# Side-chain replacements in an antibody Fv modelled against a HalOD1 protein

Target, a HalOD1 output domain-containing protein from Halomicrobium (possibly a single domain of it): MEDRQPITQRVVRAVASQTESDPLELPPLGRAVDVDALDKVEEISGETTVQFDYAGHTITVHDDETIDLLRSSDHGVQA

Starting Fv: VH: EVQLVQSGAEVKKPGESLKISCKGSGYTFTDYFFGWVRQMPGKGLEWMGIIDPDDSNTRYSPSFQGQVTISADKSISTAYLQWSSLKASDTAMYYCARFGHAELGGPFWGQGTLVTVSS VL: DIQMTQSPSSLSASVGDRVTITCRASQSIDNFLNWYQQKPGKAPKLLIYAASKLNSGVPSRFSGSGSGTDFTLTISSLQPEDFATYYCQQQYGNKLTFGQGTKVEVK

The site combines helical residues (including Q9, V12, R13, L24, R31 and D36) with loops around D3–P6, D22 and L26–P28. All structures and effects on binding are computed estimates, not measurements. Numbering is sequential along each chain. Antibody residues carry VH or VL, and all others are the target's. Each design is compared with the parent sequence, the best so far.

## VH D52→W

VH D52 in CDR-H2 has no assignable contacts, because the starting Fv cannot be placed reliably. Computed against that parent, VH D52→W is negative for binding. Placement stays uncertain, leaving the result unexplained.

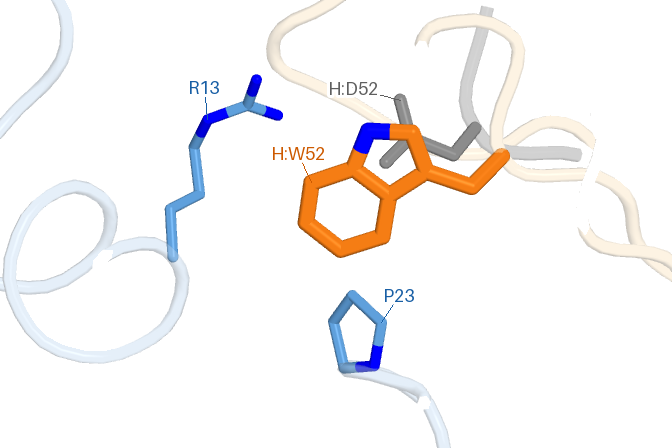
VH D52→W with target R13 and P23; close-ups show old side chains gray, new ones orange and target residues blue. Each close-up shows one of several predicted models, with close polar atoms joined by dashes; a bond that most other predictions lack is treated as absent in the text.

## VH E103→D and VL F32→D

These CDR-H3 and CDR-L1 residues also lack defined partners. Replacing both with aspartate reduces predicted affinity, again without a dependable binding geometry.

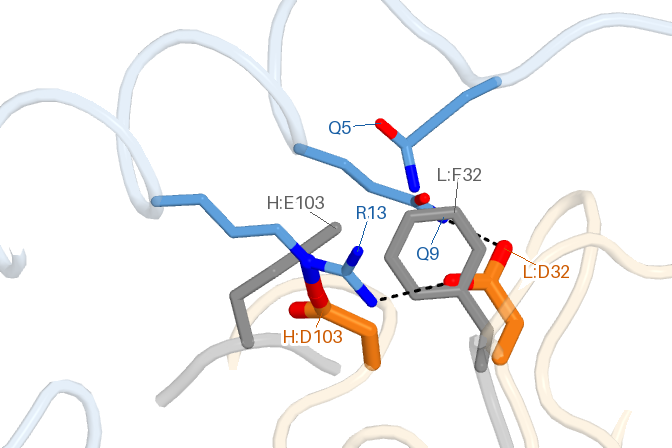
VH E103→D and VL F32→D with Q5, Q9 and R13, the old binder overlaid on the new pose.

## VH D55→N

VH D55, unplaced in the parent, is one of several CDR-H2 aspartates. Its replacement is likely a large improvement and is carried forward. The Fv now docks in a defined way, with VH N55 grazing D22 and P23. Removing a negative charge near D22 plausibly relieves repulsion.

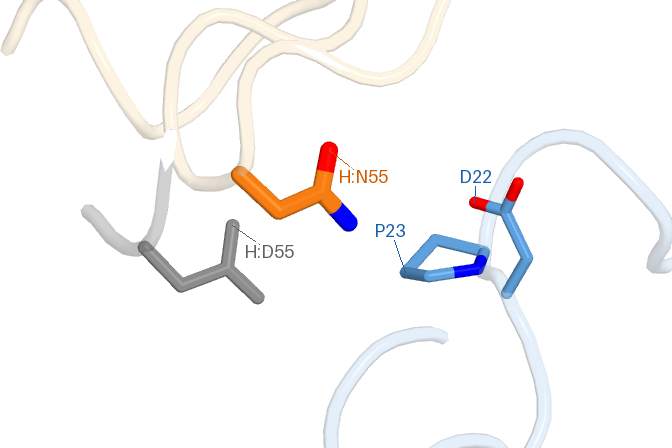
VH D55→N with D22 and P23.

## VH H101→S and VL Y92→W

VH H101 lies against V12 and hydrogen-bonds to L29, backbone to backbone. VL Y92 rests on R31 and bonds to it through the backbone. The predicted effect of replacing both is that binding gets weaker. VH S101 bonds to Q9 instead, and VL W92 keeps only its packing. VH R59 trades a bond to the L24 backbone for a salt bridge with D22. The lost backbone bonds may matter, but neither replacement is isolated.

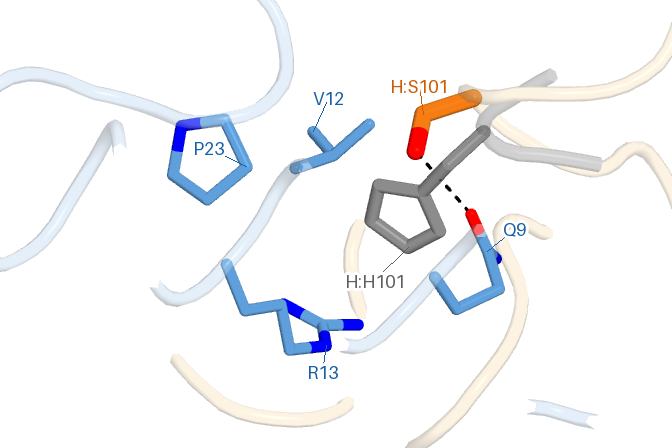
VH H101→S with Q9, V12, R13 and P23.

## VH F33→Y and H101→S

VH F33 in CDR-H1 covers P23 and L24, while VH H101 engages V12 and L29. The pair of replacements computes as strongly negative for binding. Reliable docking disappears, perhaps because neighboring hydrophobic contacts are disturbed together.

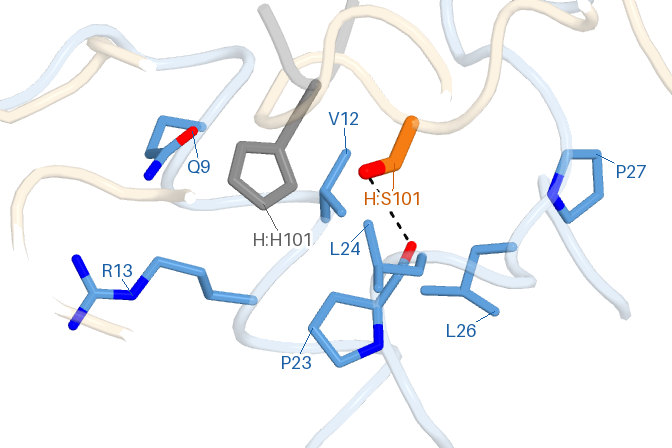
VH H101→S with Q9, V12, R13, P23 and L24.

## VH D31→Y with VL F32→M, Y92→W and N94→Y

VH D31 only brushes P6, Q9 and R13, and VL N94 skims E25–P28. VL F32 lies against G30 and R31, and VL Y92 holds R31. Together the replacements enhance predicted affinity, and all enter the parent sequence.

The pose shifts. VH Y31 spreads over R4–P6 and Q9, while VL Y94 covers L24 and P28 and bonds to the L26 backbone. VL M32 and VL W92 preserve their predecessors' contacts. A salt bridge from VH R98 to D3 is among the losses. Aromatic rings filling loosely occupied positions could explain the gain, though no replacement can be credited individually.

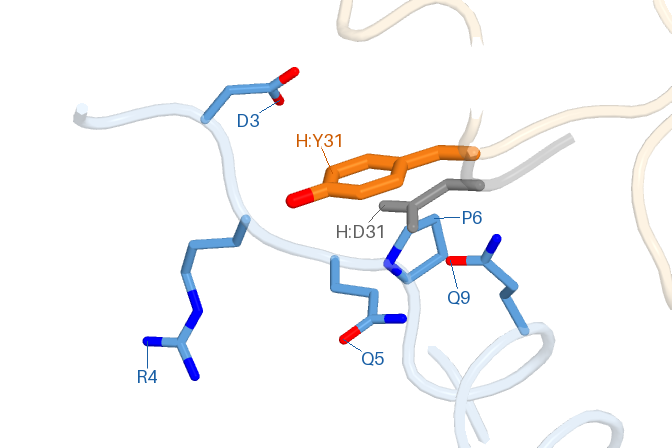
VH D31→Y with D3–P6 and Q9.

## VH Y31→V

VH Y31 contacts R4–P6 and Q9. Valine here is likely a wash, and tyrosine stays. VH V31 touches only Q9, adding a backbone hydrogen bond, while VH T30 bonds to R13. These gains may offset the lost loop contacts, suggesting that the ring is dispensable.

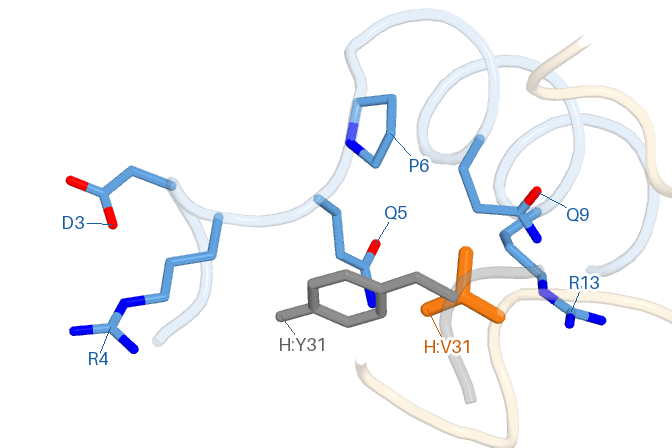
VH Y31→V with D3–P6, Q9 and R13.

## VH H101→Q and VL Y49→N

VH H101 contacts Q9, V12 and the L29 backbone. VL Y49, a framework residue, lies against D36 and hydrogen-bonds to it. With both replaced, binding is expected to weaken. VH Q101 retains only Q9, and VL N49, probably too short for D36, has no stable partner. Either loss could be responsible.

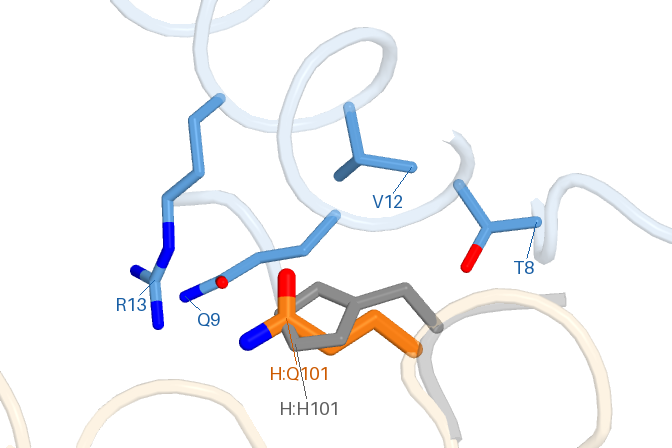
VH H101→Q with T8, Q9, V12 and R13.

## VH Y27→L, F33→R and D52→A with VL Y49→R

VH Y27 grazes D3, VH F33 covers P23 and L24, VH D52 touches L24 near the like-charged D22, and VL Y49 holds D36. Computed against the parent, this combination is strongly negative for binding. The Fv can no longer be placed reliably. Arginine on the hydrophobic P23–L24 patch is one possible cause among several.

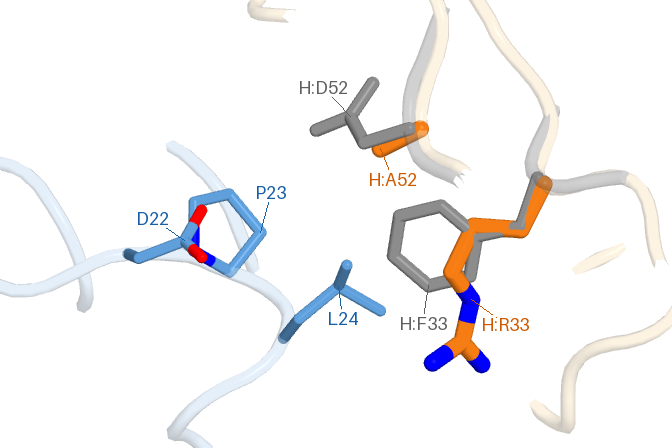
VH D52→A and F33→R with D22–L24, the variant overlaid on the earlier pose.

## VH F33→Y

This replacement adds a hydroxyl to the ring covering P23 and L24. It is neutral for predicted affinity and is not retained. VH Y33 keeps L24 but leaves P23, while VH H101 picks up T8, possibly compensating.

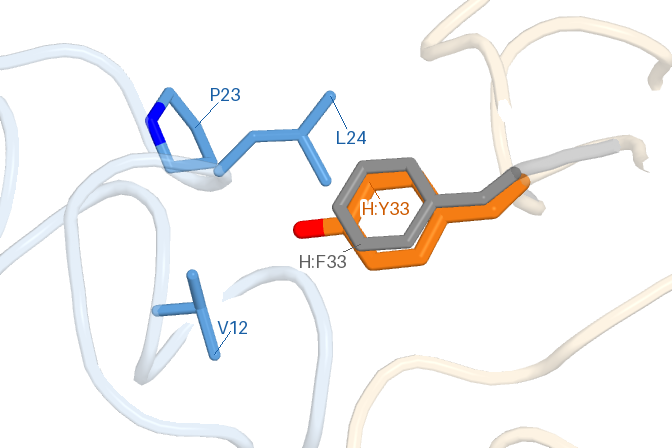
VH F33→Y with V12, P23 and L24.

## VH A102→L

VH A102 nestles among T8, L29 and V35, sharing a backbone-to-backbone hydrogen bond with G30. Leucine is likely a setback. It reaches only V35, the G30 bond disappears, and contacts with Q9 and R13 loosen elsewhere. The larger side chain probably prevents CDR-H3 from seating closely.

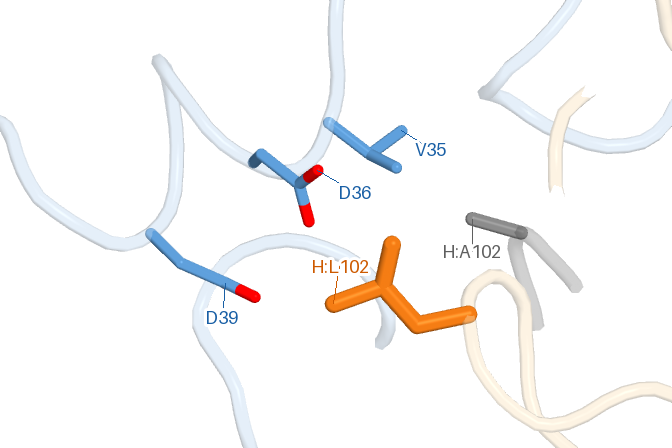
VH A102→L with V35, D36 and D39, the old binder overlaid on the new pose.

## VH N57→K and E103→A

VH N57 touches and hydrogen-bonds to D22. VH E103 lies against V35, near the like-charged D36. The predicted effect of these replacements is that binding gets stronger, and both are carried forward. VH K57 rests on D22 without a salt bridge, VH A103 meets P28, and VH L104 takes over V35. VH D52 no longer crowds D22. Reduced repulsion from an acidic surface is a reasonable explanation, although the contributions cannot be separated.

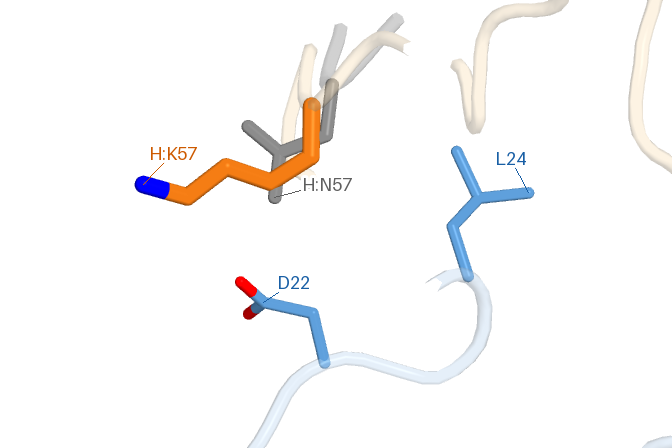
VH N57→K with D22 and L24.

## VH T30→E, Y31→Q and F33→Y with VL G93→V

VH T30 and VL G93 lightly touch Q9 and P28, respectively. VH Y31 covers R4–P6, and VH F33 covers P23 and L24. The set computes as strongly negative for binding. VH E30 gains a backbone bond to R13, VH Q31 exchanges R4 for Q9, and VL V93 remains peripheral. VH Y33 loses P23, and VH D52 again approaches D22. Either of these last changes may contribute.

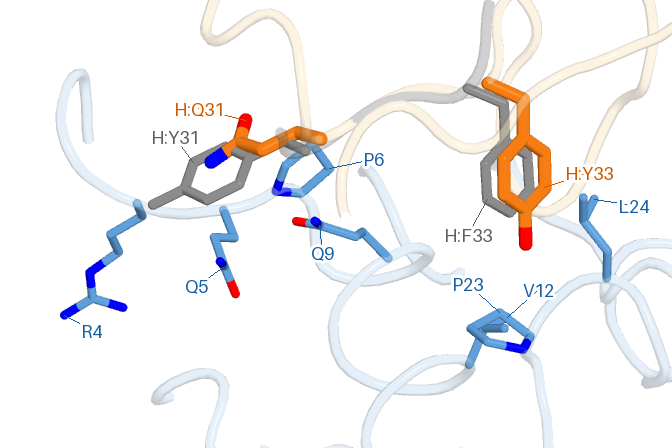
VH Y31→Q and F33→Y with R4–P6, Q9, V12, P23 and L24.

## VH F33→Y and D54→E

VH F33 sits on P23 and L24, and VH D54 forms a salt bridge with R13. The double replacement reduces predicted affinity. VH Y33 again gives up P23, and the longer VH E54 touches R13 without the salt bridge. This design alone cannot apportion the loss.

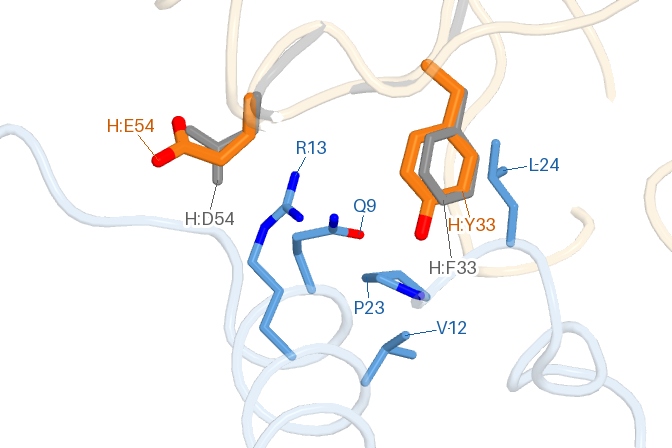
VH F33→Y and D54→E with Q9, V12, R13, P23 and L24.

## VH T58→A

VH T58 makes only glancing contact with L24. Alanine is likely a wash, so threonine stays. The contact remains marginal, consistent with a position at the rim, though VH Y31 slips off R4.

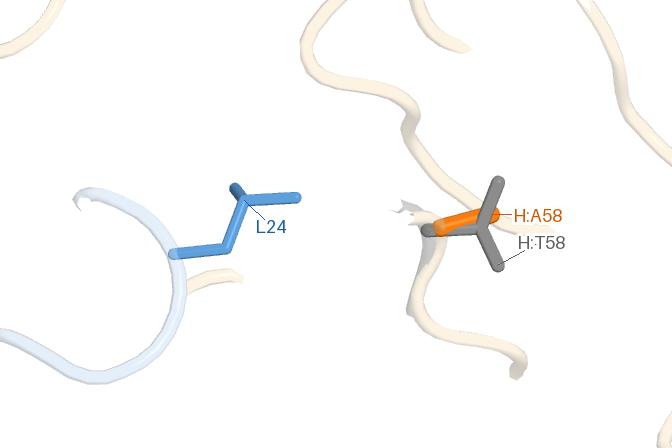
VH T58→A with L24.

## VH F33→Y with VH K57 and A103 present

VH F33, still covering P23 and L24, is replaced alone in the updated parent. Binding is expected to become much weaker. VH Y33 loses P23, as it did when the replacement was neutral, so that contact alone does not explain the difference. The compensating T8 contact does not appear this time, and tolerance evidently depends on the surrounding sequence. This replacement could account for the losses in both recent combinations containing it.

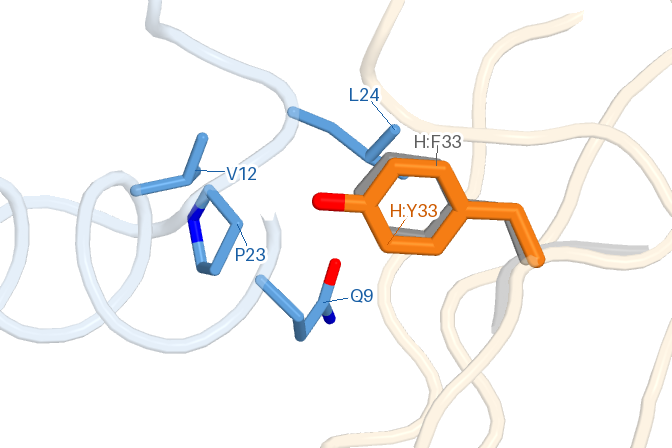
VH F33→Y with Q9, V12, P23 and L24.

## VH F33→L and VL W92→R

VH F33 covers P23 and L24, while VL W92 rests on R31 and bonds to it through the backbone. Computed against the parent, the pair is strongly negative for binding. VH L33 retains only L24. VL R92 loses the hydrogen bond and puts a positive charge beside R31, despite a new salt bridge between R31 and VL D30. Both reduced packing and repulsion may contribute.

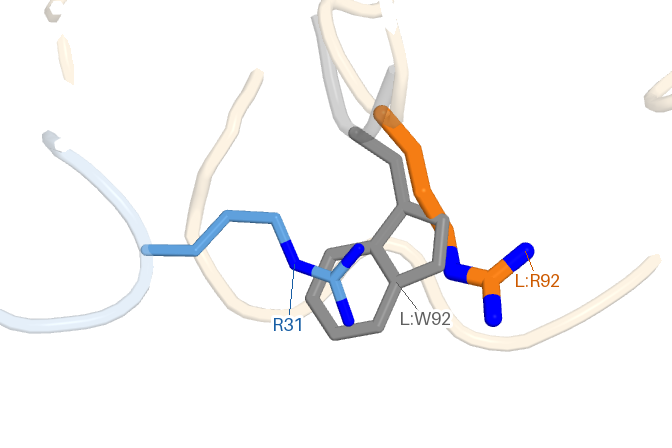
VL W92→R with R31.

## The resulting Fv and the preferences of the site

The best design carries VH D31→Y, D55→N, N57→K and E103→A with VL F32→M, Y92→W and N94→Y. It docks confidently and is predicted to bind far better than the starting Fv.

Final sequence: VH: EVQLVQSGAEVKKPGESLKISCKGSGYTFTYYFFGWVRQMPGKGLEWMGIIDPDNSKTRYSPSFQGQVTISADKSISTAYLQWSSLKASDTAMYYCARFGHAALGGPFWGQGTLVTVSS VL: DIQMTQSPSSLSASVGDRVTITCRASQSIDNMLNWYQQKPGKAPKLLIYAASKLNSGVPSRFSGSGSGTDFTLTISSLQPEDFATYYCQQQWGYKLTFGQGTKVEVK

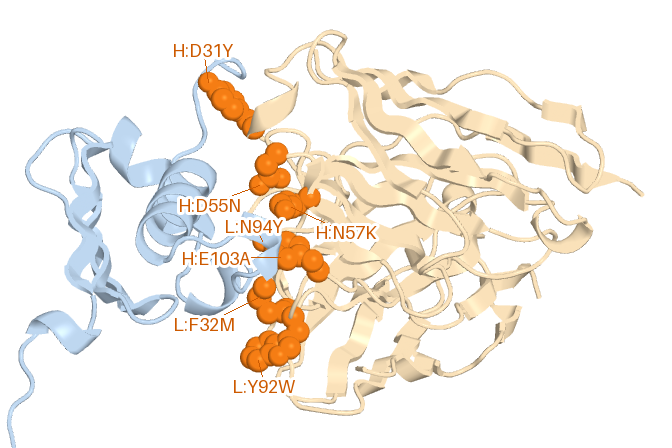
The final complex, with the target pale blue, the binder pale orange and side chains differing from the start as orange spheres.

The predictions favor hydrophobic cover for P23, L24 and P28, especially phenylalanine at VH 33, alongside tyrosine at VL 94. They favor a closely seated CDR-H3, with VH H101 against Q9 and V12 and a small VH A102, their backbones bonded to L29 and G30. An aromatic VL 92 suits R31. In the final model, VH D54 pairs with R13, VL K53 with D34 and D36, and VL Y49 with D36, though none is tested alone. VH 31 and VH 58 appear more tolerant.

The predictions disfavor acidic side chains at VH 55 and probably VH 103, near D22 and D36. They also argue against extra bulk at VH 102, replacing VH F33 and, less certainly, placing a positive charge beside R31.